User: The target is the TetR C-terminal Firmicutes type domain-containing transcriptional regulator from Secundilactobacillus paracollinoides.

Target sequence: MRCCEIINHYIDPFYDELNALPTKDPAVISEAYFTYVAHNSALFEVLIKSGAETILSQQFTQLVSQFYLTNAQTIPFEGDYARYWNSFVAAGLYNMTIDWIEDGRQAPISLMAEIARKVAG

Starting minibinder: MSKEERIKEILREMFALAMLYIIILIKLAENSGSDDEEKKIYESAKDFIDDKAEELAKEVEEIFS

Predicted complex (target, then binder):
């Protein structure tokens, strides 16, 4: 089975549950994201060390932008302007994630999530 | 498949795992102090995600070895 098909088998059922959650509190989502990053920091480190930073940056930005487009409630802009907002947010979150990993994750997850919450909304 | 295309697929898998992880953490928080069998299901799903992420990290190392 192709990786894309595996992802669809695991993600499609949960995507409806994410949209049906009674709250999409950015603070909860941000904290969960950085918790995930902490559990998988070795994967990010290998990608950075291997020189795949351009691919990582492009894919991160693309995937974050797709997420925000499907969740229009958190985007302060409409139509084509939302694309630029998503690009700005994704680039910021990417840089925060990389800096945090490279400094040994010294800042607590709650601080990282608070910063991301204030930026994303 | 080229190395670049496979890395792109790996990154899509990583992001999908992140979305599942977020859902699981929210579900565990909603069920704190509740049904132990439901908590076991979500903890098992979290373990699956951790194992899959480790597999992906090994693939990246092999691609660039």
């Amino acid at each position: 089975m192709r990786c894309c098909e595996i992802i669809n088998h695991y993600i499609d059922p949960f995507y409806d549950e994410l949209n049906a959650l009674p709250t999409k509190d950015p603070a909860v989502i941000s904290e969960a994201y950085f918790t995930y990053v902490a559990h998988n920091s070795a994967l990010f480190e290998v990608l950075i060390k291997s020189g795949a930073e351009t691919i990582l940056s492009q894919q991160f930005t693309q995937l974050v932008s797709q997420f925000y487009l499907t969740n229009a409630q958190t985007i302060p802009f409409e139509g084509d302007y939302a694309r630029y907002w998503n690009s700005f947010v994704a680039a910021g979150l990417y840089n925060m994630t990389i800096d945090w990993i490279e400094d040994g994750r010294q800042a607590p997850i709650s601080l990282m999530a608070e910063i991301a919450r204030k930026v994303a909304g | 498949m080229s190395k670049e295309e496979r890395i792109k697929e790996i990154l899509r898998e990583m992001f999908a795992l992140a979305m599942l992880y977020i859902i699981i953490l929210i579900k565990l928080a909603e069920n704190s102090g509740s049904d132990d069998e439901e908590k076991k299901i979500y903890e098992s799903a979290k373990d699956f995600i951790d194992d899959k992420a480790e597999e992906l990290a090994k693939e990246v190392e092999e691609i660039f070895s």

Every structure and binding effect discussed here is computed, not measured.

Is the binder mutant I7→L/Y21→K/E61→P predicted to bind better than the starting design, worse, or the same?

Model: Worse, so the starting design remains the current lead. Neither is placed reliably on the target, leaving no contacts to compare. Proline may disturb the binder's second helix, but its effect cannot be separated from the two mutations in the first.

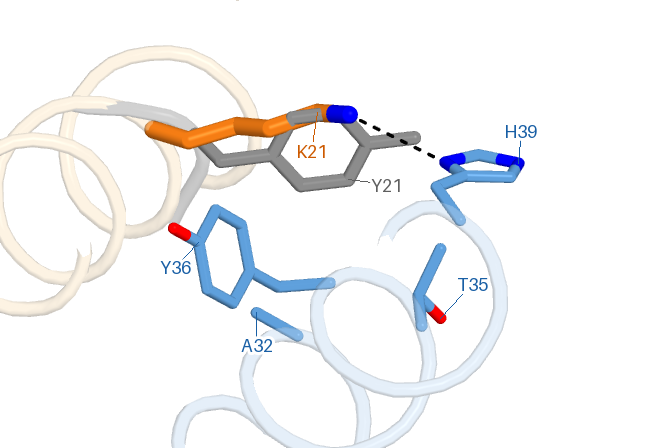
Y21→K is shown with the old side chain in gray, the new in orange, and target A32, T35, Y36 and H39 in blue. Only one of the repeated predictions is pictured each time, with dashes for its possible hydrogen bonds; the text follows the consensus of the predictions, so the two can differ.

User: Does M14→I bind less or more avidly than the current lead?

Model: More avidly, by prediction, and it becomes the lead. The binder now settles into a definite pose, with I14 in its first helix against target Y36, L43 and F44, and a backbone hydrogen bond to Y36. Compact, branched isoleucine may fit this hydrophobic patch better than flexible methionine.

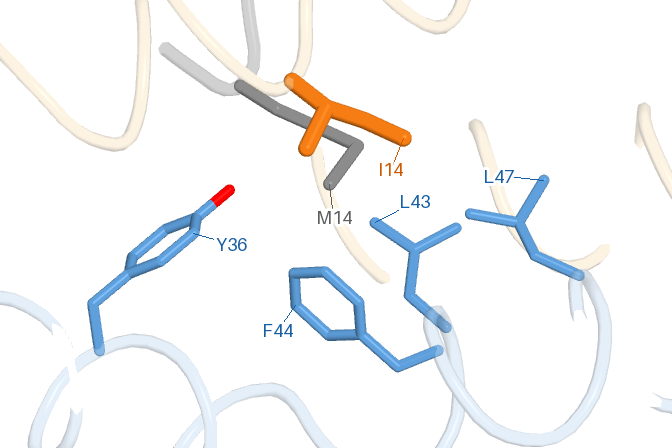
M14→I is shown with target Y36, L43, F44 and L47.

User: How does L11→I/I23→G/A29→K look for binding?

Model: Promising: predicted binding improves, and all three carry forward. Binder K29 forms a salt bridge with target E31, where alanine had no lasting contact. I11 keeps target I55, L56 and Q59 but loses L47, while G23 gives up target F14 and only grazes L21 and P22. The pose also shifts, so no single mutation can take the credit.

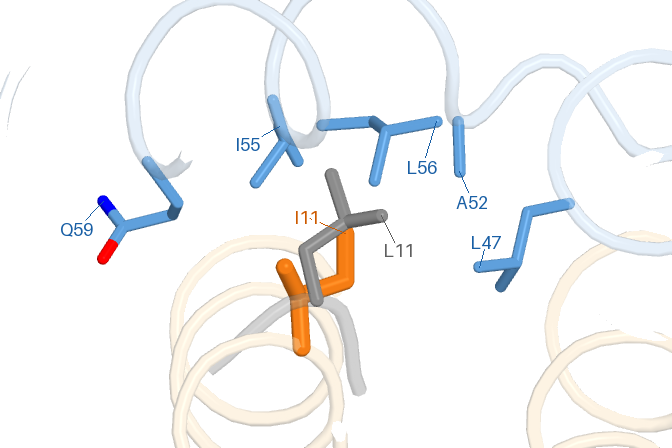
L11→I is shown with target L47, I55, L56 and Q59.

User: Is F64→L better, worse, or the same for binding?

Model: Far worse in the prediction, so the lead stands. Near the end of the second helix, F64 covers target S50, G51 and A52, whereas leucine here reaches only S50. The pose shifts and binder Y21 loses its hydrogen bond to target H39, suggesting a cost beyond the mutated site.

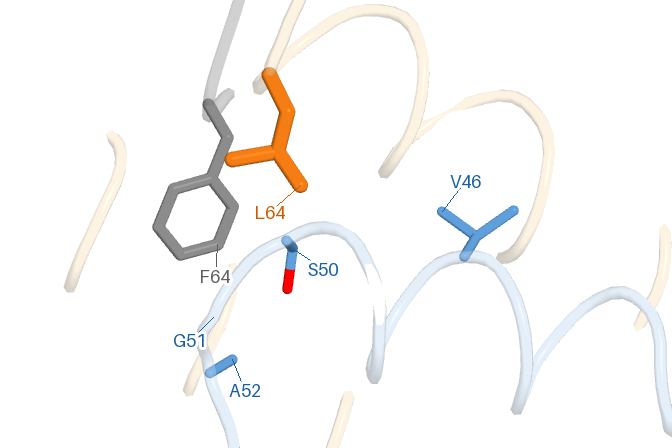
F64→L is shown with target V46, S50, G51 and A52.

User: Would L20→K/K58→R bind less or more avidly?

Model: More avidly, as modelled, making this the current lead. Binder L20 lay against target I7 and E17; lysine keeps the E17 contact and adds a salt bridge to it. A positive charge plausibly suits that acidic neighbour. Position 58 has no consistent target contact before or after, though arginine could contribute indirectly.

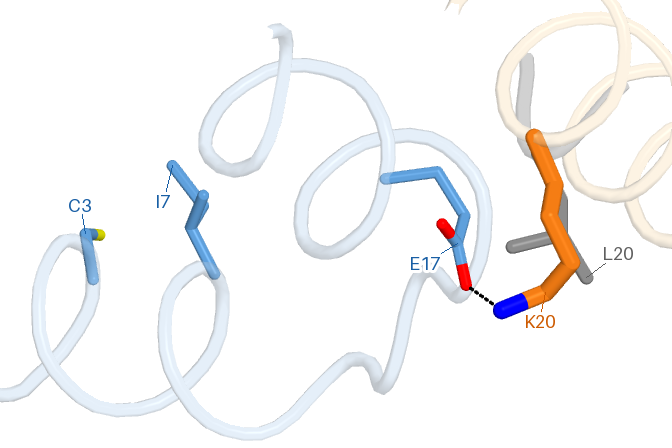
L20→K is shown with target C3, I7 and E17.

User: How does L25→P look?

Model: Poor: predicted binding deteriorates sharply, and leucine stays. L25 rests against target A32, T35 and Y36, and proline loses all three. Lacking a backbone amide hydrogen, it probably also distorts the first helix.

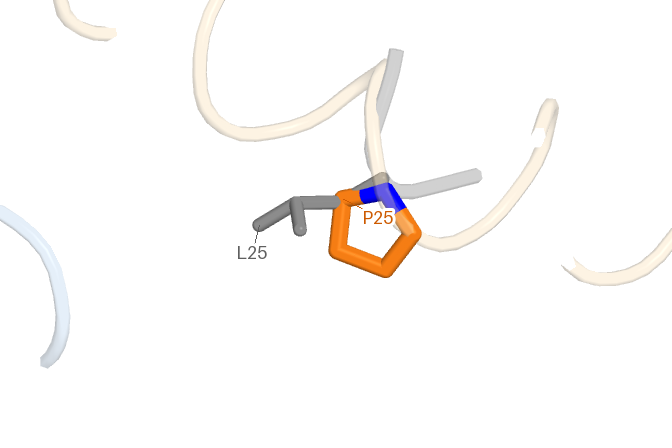
L25→P is shown with the old binder overlaid on the new pose and no target residue near enough to draw.

User: Is I11→V/F64→I better than the current lead, worse, or the same?

Model: Far worse for computed binding, so neither is kept. Valine retains target I55, L56 and Q59, but I64 holds only target S50, losing G51 and A52. Binder R12 also loses its hydrogen bond to target Q59. Either smaller side chain could be responsible.

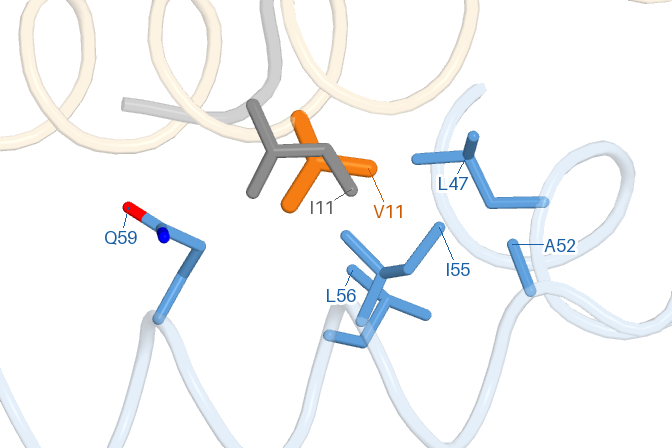
I11→V is shown with target L47, I55, L56 and Q59.

User: Does F64→L, made on the current lead, bind less or more avidly?

Model: More avidly in this prediction, and it is adopted. Leucine now keeps target S50, G51 and A52. Binder E4 gains target I55 and binder A53 gains target L43, although K20 loses its salt bridge. Only L20→K/K58→R separates this from the earlier F64→L mutant, and the contacts do not establish why leucine sits differently. It cannot be called generally superior to phenylalanine.

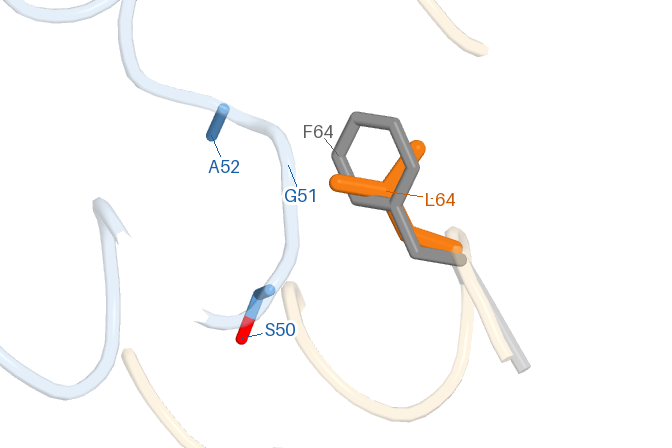
F64→L is shown with target S50, G51 and A52.

User: What is the outlook for N31→I/A53→M?

Model: Poor: modelled binding falls steeply, and the lead is unchanged. Binder loop position 31 makes no stable contact either way. A53 touches target L43, and methionine adds Y36 and N40, but binder R12 loses its salt bridge with target D12. The extra bulk may unsettle the interface, though the loop mutation could also matter.

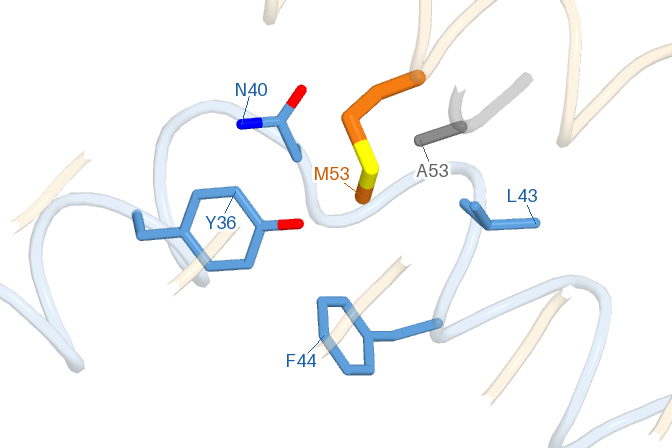
A53→M is shown with target Y36, N40, L43 and F44.

User: Is K20→M better, worse, or the same?

Model: Far worse for predicted binding, so lysine stays. Both side chains touch target E17, and the only loss is between binder L25 and target Y36. Removing a positive charge near E17 may hurt, but the lead has no salt bridge there, so the contacts explain little of this drop.

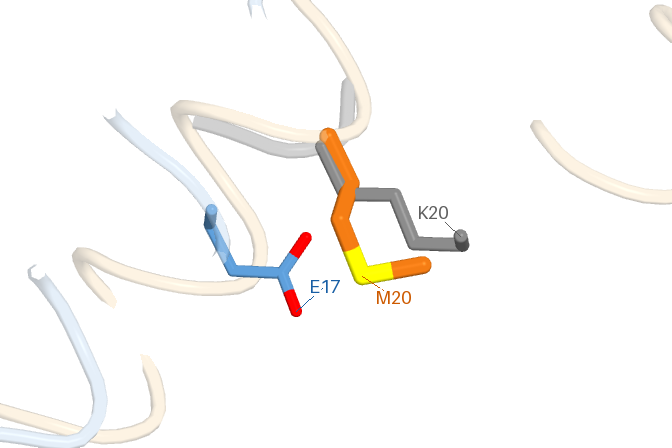
K20→M is shown beside target E17.

User: Should A57→V bind less or more avidly?

Model: About equally avidly, by prediction, and alanine is retained. On the second helix, A57 only brushes target L43, V46 and L47, while valine nestles against A42, L43 and V46. Binder I7 and K8 lose target I55, however, so gains and losses may cancel.

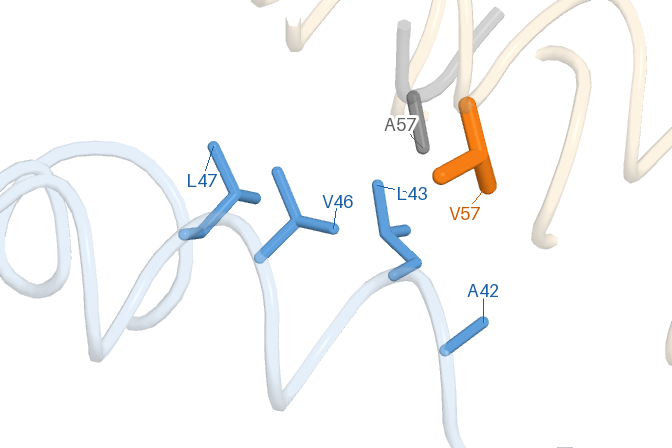
A57→V is shown with target A42, L43, V46 and L47.

User: How does I22→V/G23→K/A57→G look for binding?

Model: Poor: binding is predicted to be much weaker, and none carries forward. I22 meets target A32, Y33 and Y36; valine reaches L21 and A32 but leaves both aromatic rings. K23 leans on target P22, which glycine only grazed, and G57 loses a faint contact with target L47. Lost aromatic packing and a second helix loosened by glycine are both plausible causes.

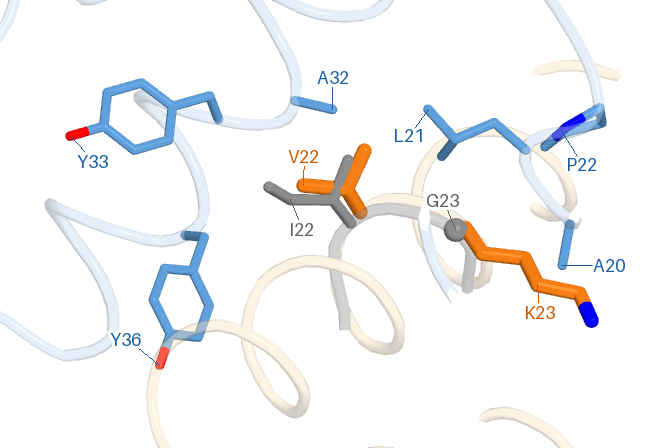
I22→V/G23→K is shown with target L21, P22, A32, Y33 and Y36.

User: Does K8→N/R12→I come out better, worse, or the same?

Model: Worse in computed binding, so the lead holds. K8 lies along target I55 and Q59; asparagine keeps I55 and hydrogen-bonds to Q59. I12 touches target P13 and Q59 but forfeits arginine's salt bridge to D12, hydrogen bond to Q59 and contact with L63. Those losses may account for the decline, though neither mutation appears alone.

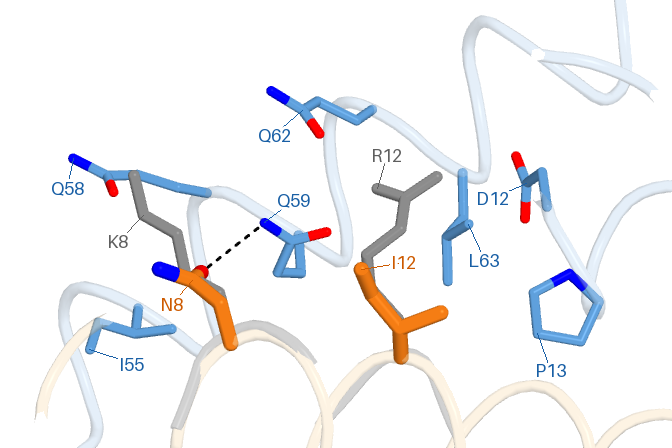
K8→N/R12→I is shown with target D12, P13, I55, Q59 and L63.

User: Does A18→N/E30→L/E61→L bind less or more avidly?

Model: Far less avidly, as modelled, and it is dropped. N18 adds a hydrogen bond to target Y36, which alanine already touched. L30 trades a glancing contact with target P22 for packing against T23, and L61 keeps target S50. Yet binder R12 loses its salt bridge and K8 loses target I55. Asparagine may crowd a tight site, or removing two charges may matter.

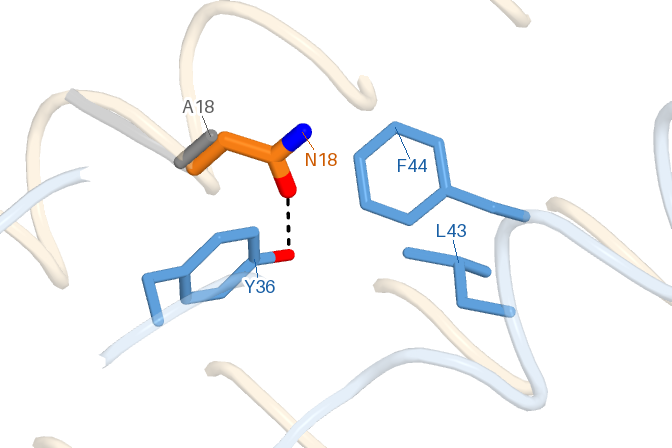
A18→N is shown with target Y36, L43 and F44.

User: How does I26→F fare?

Model: Poorly: predicted binding weakens greatly, so isoleucine stays. I26 fits among target P22, T23, V28 and A32. Phenylalanine adds target L21 and I29 but loses A32, while binder I22 comes off target Y36. The ring seems too bulky to fit without disturbing neighbouring contacts.

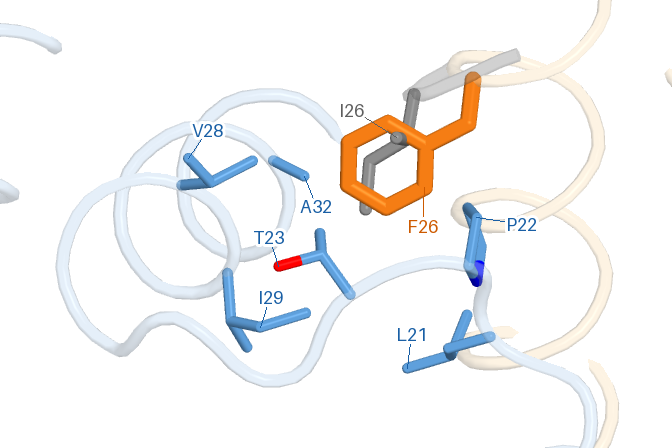
I26→F is shown with target L21, P22, T23, V28, I29 and A32.

User: Is A18→P/A57→S better, worse, or the same?

Model: Far worse for predicted binding, and it is discarded. The lead's A18 sits against target Y36 and its A57 skims target L43, V46 and L47, but the mutant has no trustworthy placement to compare. Proline in the middle of the first helix is the likelier cause, though serine is not ruled out.

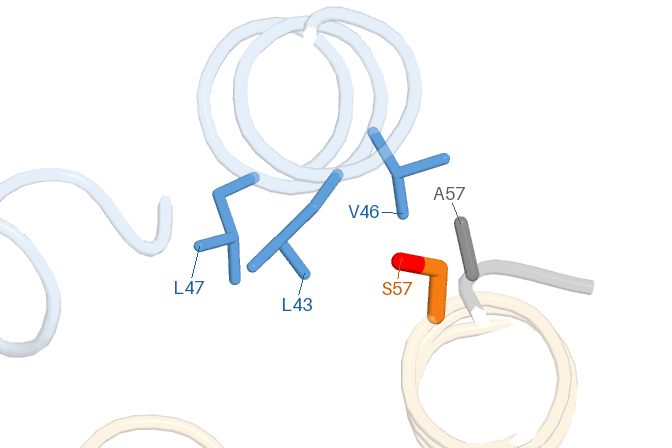
A57→S is shown with target L43, V46 and L47.

User: Would E4→P bind less or more avidly?

Model: About equally avidly in the prediction, so the lead keeps E4. Its contact with target I55 becomes marginal with proline, and binder K8 loses I55, while K20 regains its salt bridge. Proline is probably tolerated because the first turn of a helix does not need its amide hydrogen.

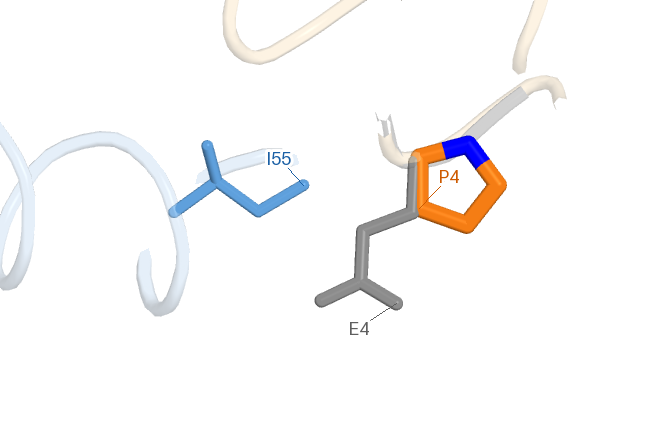
E4→P is shown beside target I55.

User: How does K27→H look?

Model: Unremarkable, with computed binding about unchanged, and lysine remains. K27 rests on target P22, which histidine scarcely reaches, while binder R12 gains a hydrogen bond to target Q62. The P22 contact seems minor or easily offset.

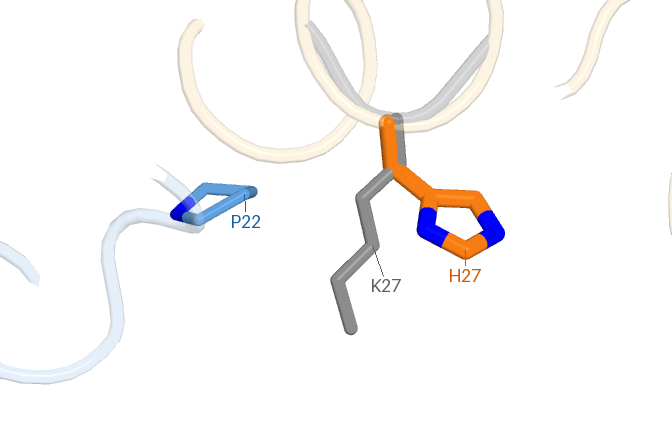
K27→H is shown beside target P22.

User: Which design is best overall?

Model: The lead carrying L11→I/M14→I/L20→K/I23→G/A29→K/K58→R/F64→L. It is predicted to bind far better than the start, with a confidently modelled interface.

Its sequence: MSKEERIKEIIREIFALAMKYIGILIKLKENSGSDDEEKKIYESAKDFIDDKAEELAREVEEILS

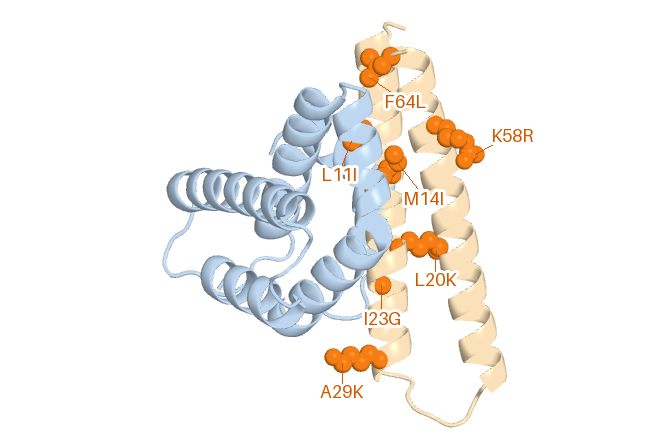
The whole complex is shown with the target in pale blue, the binder in pale orange, and side chains that differ from the start as orange spheres.

User: What does this target want from a binder?

Model: The predictions favor a hydrophobic face along the first helix. Binder I11 and F15 cover the area around target L56 and Q59, I14 meets target L47, and M19 meets target F14 and L18. Small A18 and aliphatic I22, L25 and I26 line the stretch around target A32 and Y36. Of these, only I14 produces a gain as a single mutation.

Around that face, they favor positive side chains near acidic ones: binder R12, K20 and K29 opposite target D12, E17 and E31, respectively. Binder Y21 and D50 supply hydrogen bonds to target H39. On the second helix, they favor keeping A53 small and having a hydrophobic residue at 64 that spans target S50, G51 and A52, which leucine does in only one of its two backgrounds.

They disfavor proline in the middle of the first helix, phenylalanine at 26 and methionine in place of K20. New local contacts are no guarantee of better predicted binding, especially when established ones are lost elsewhere.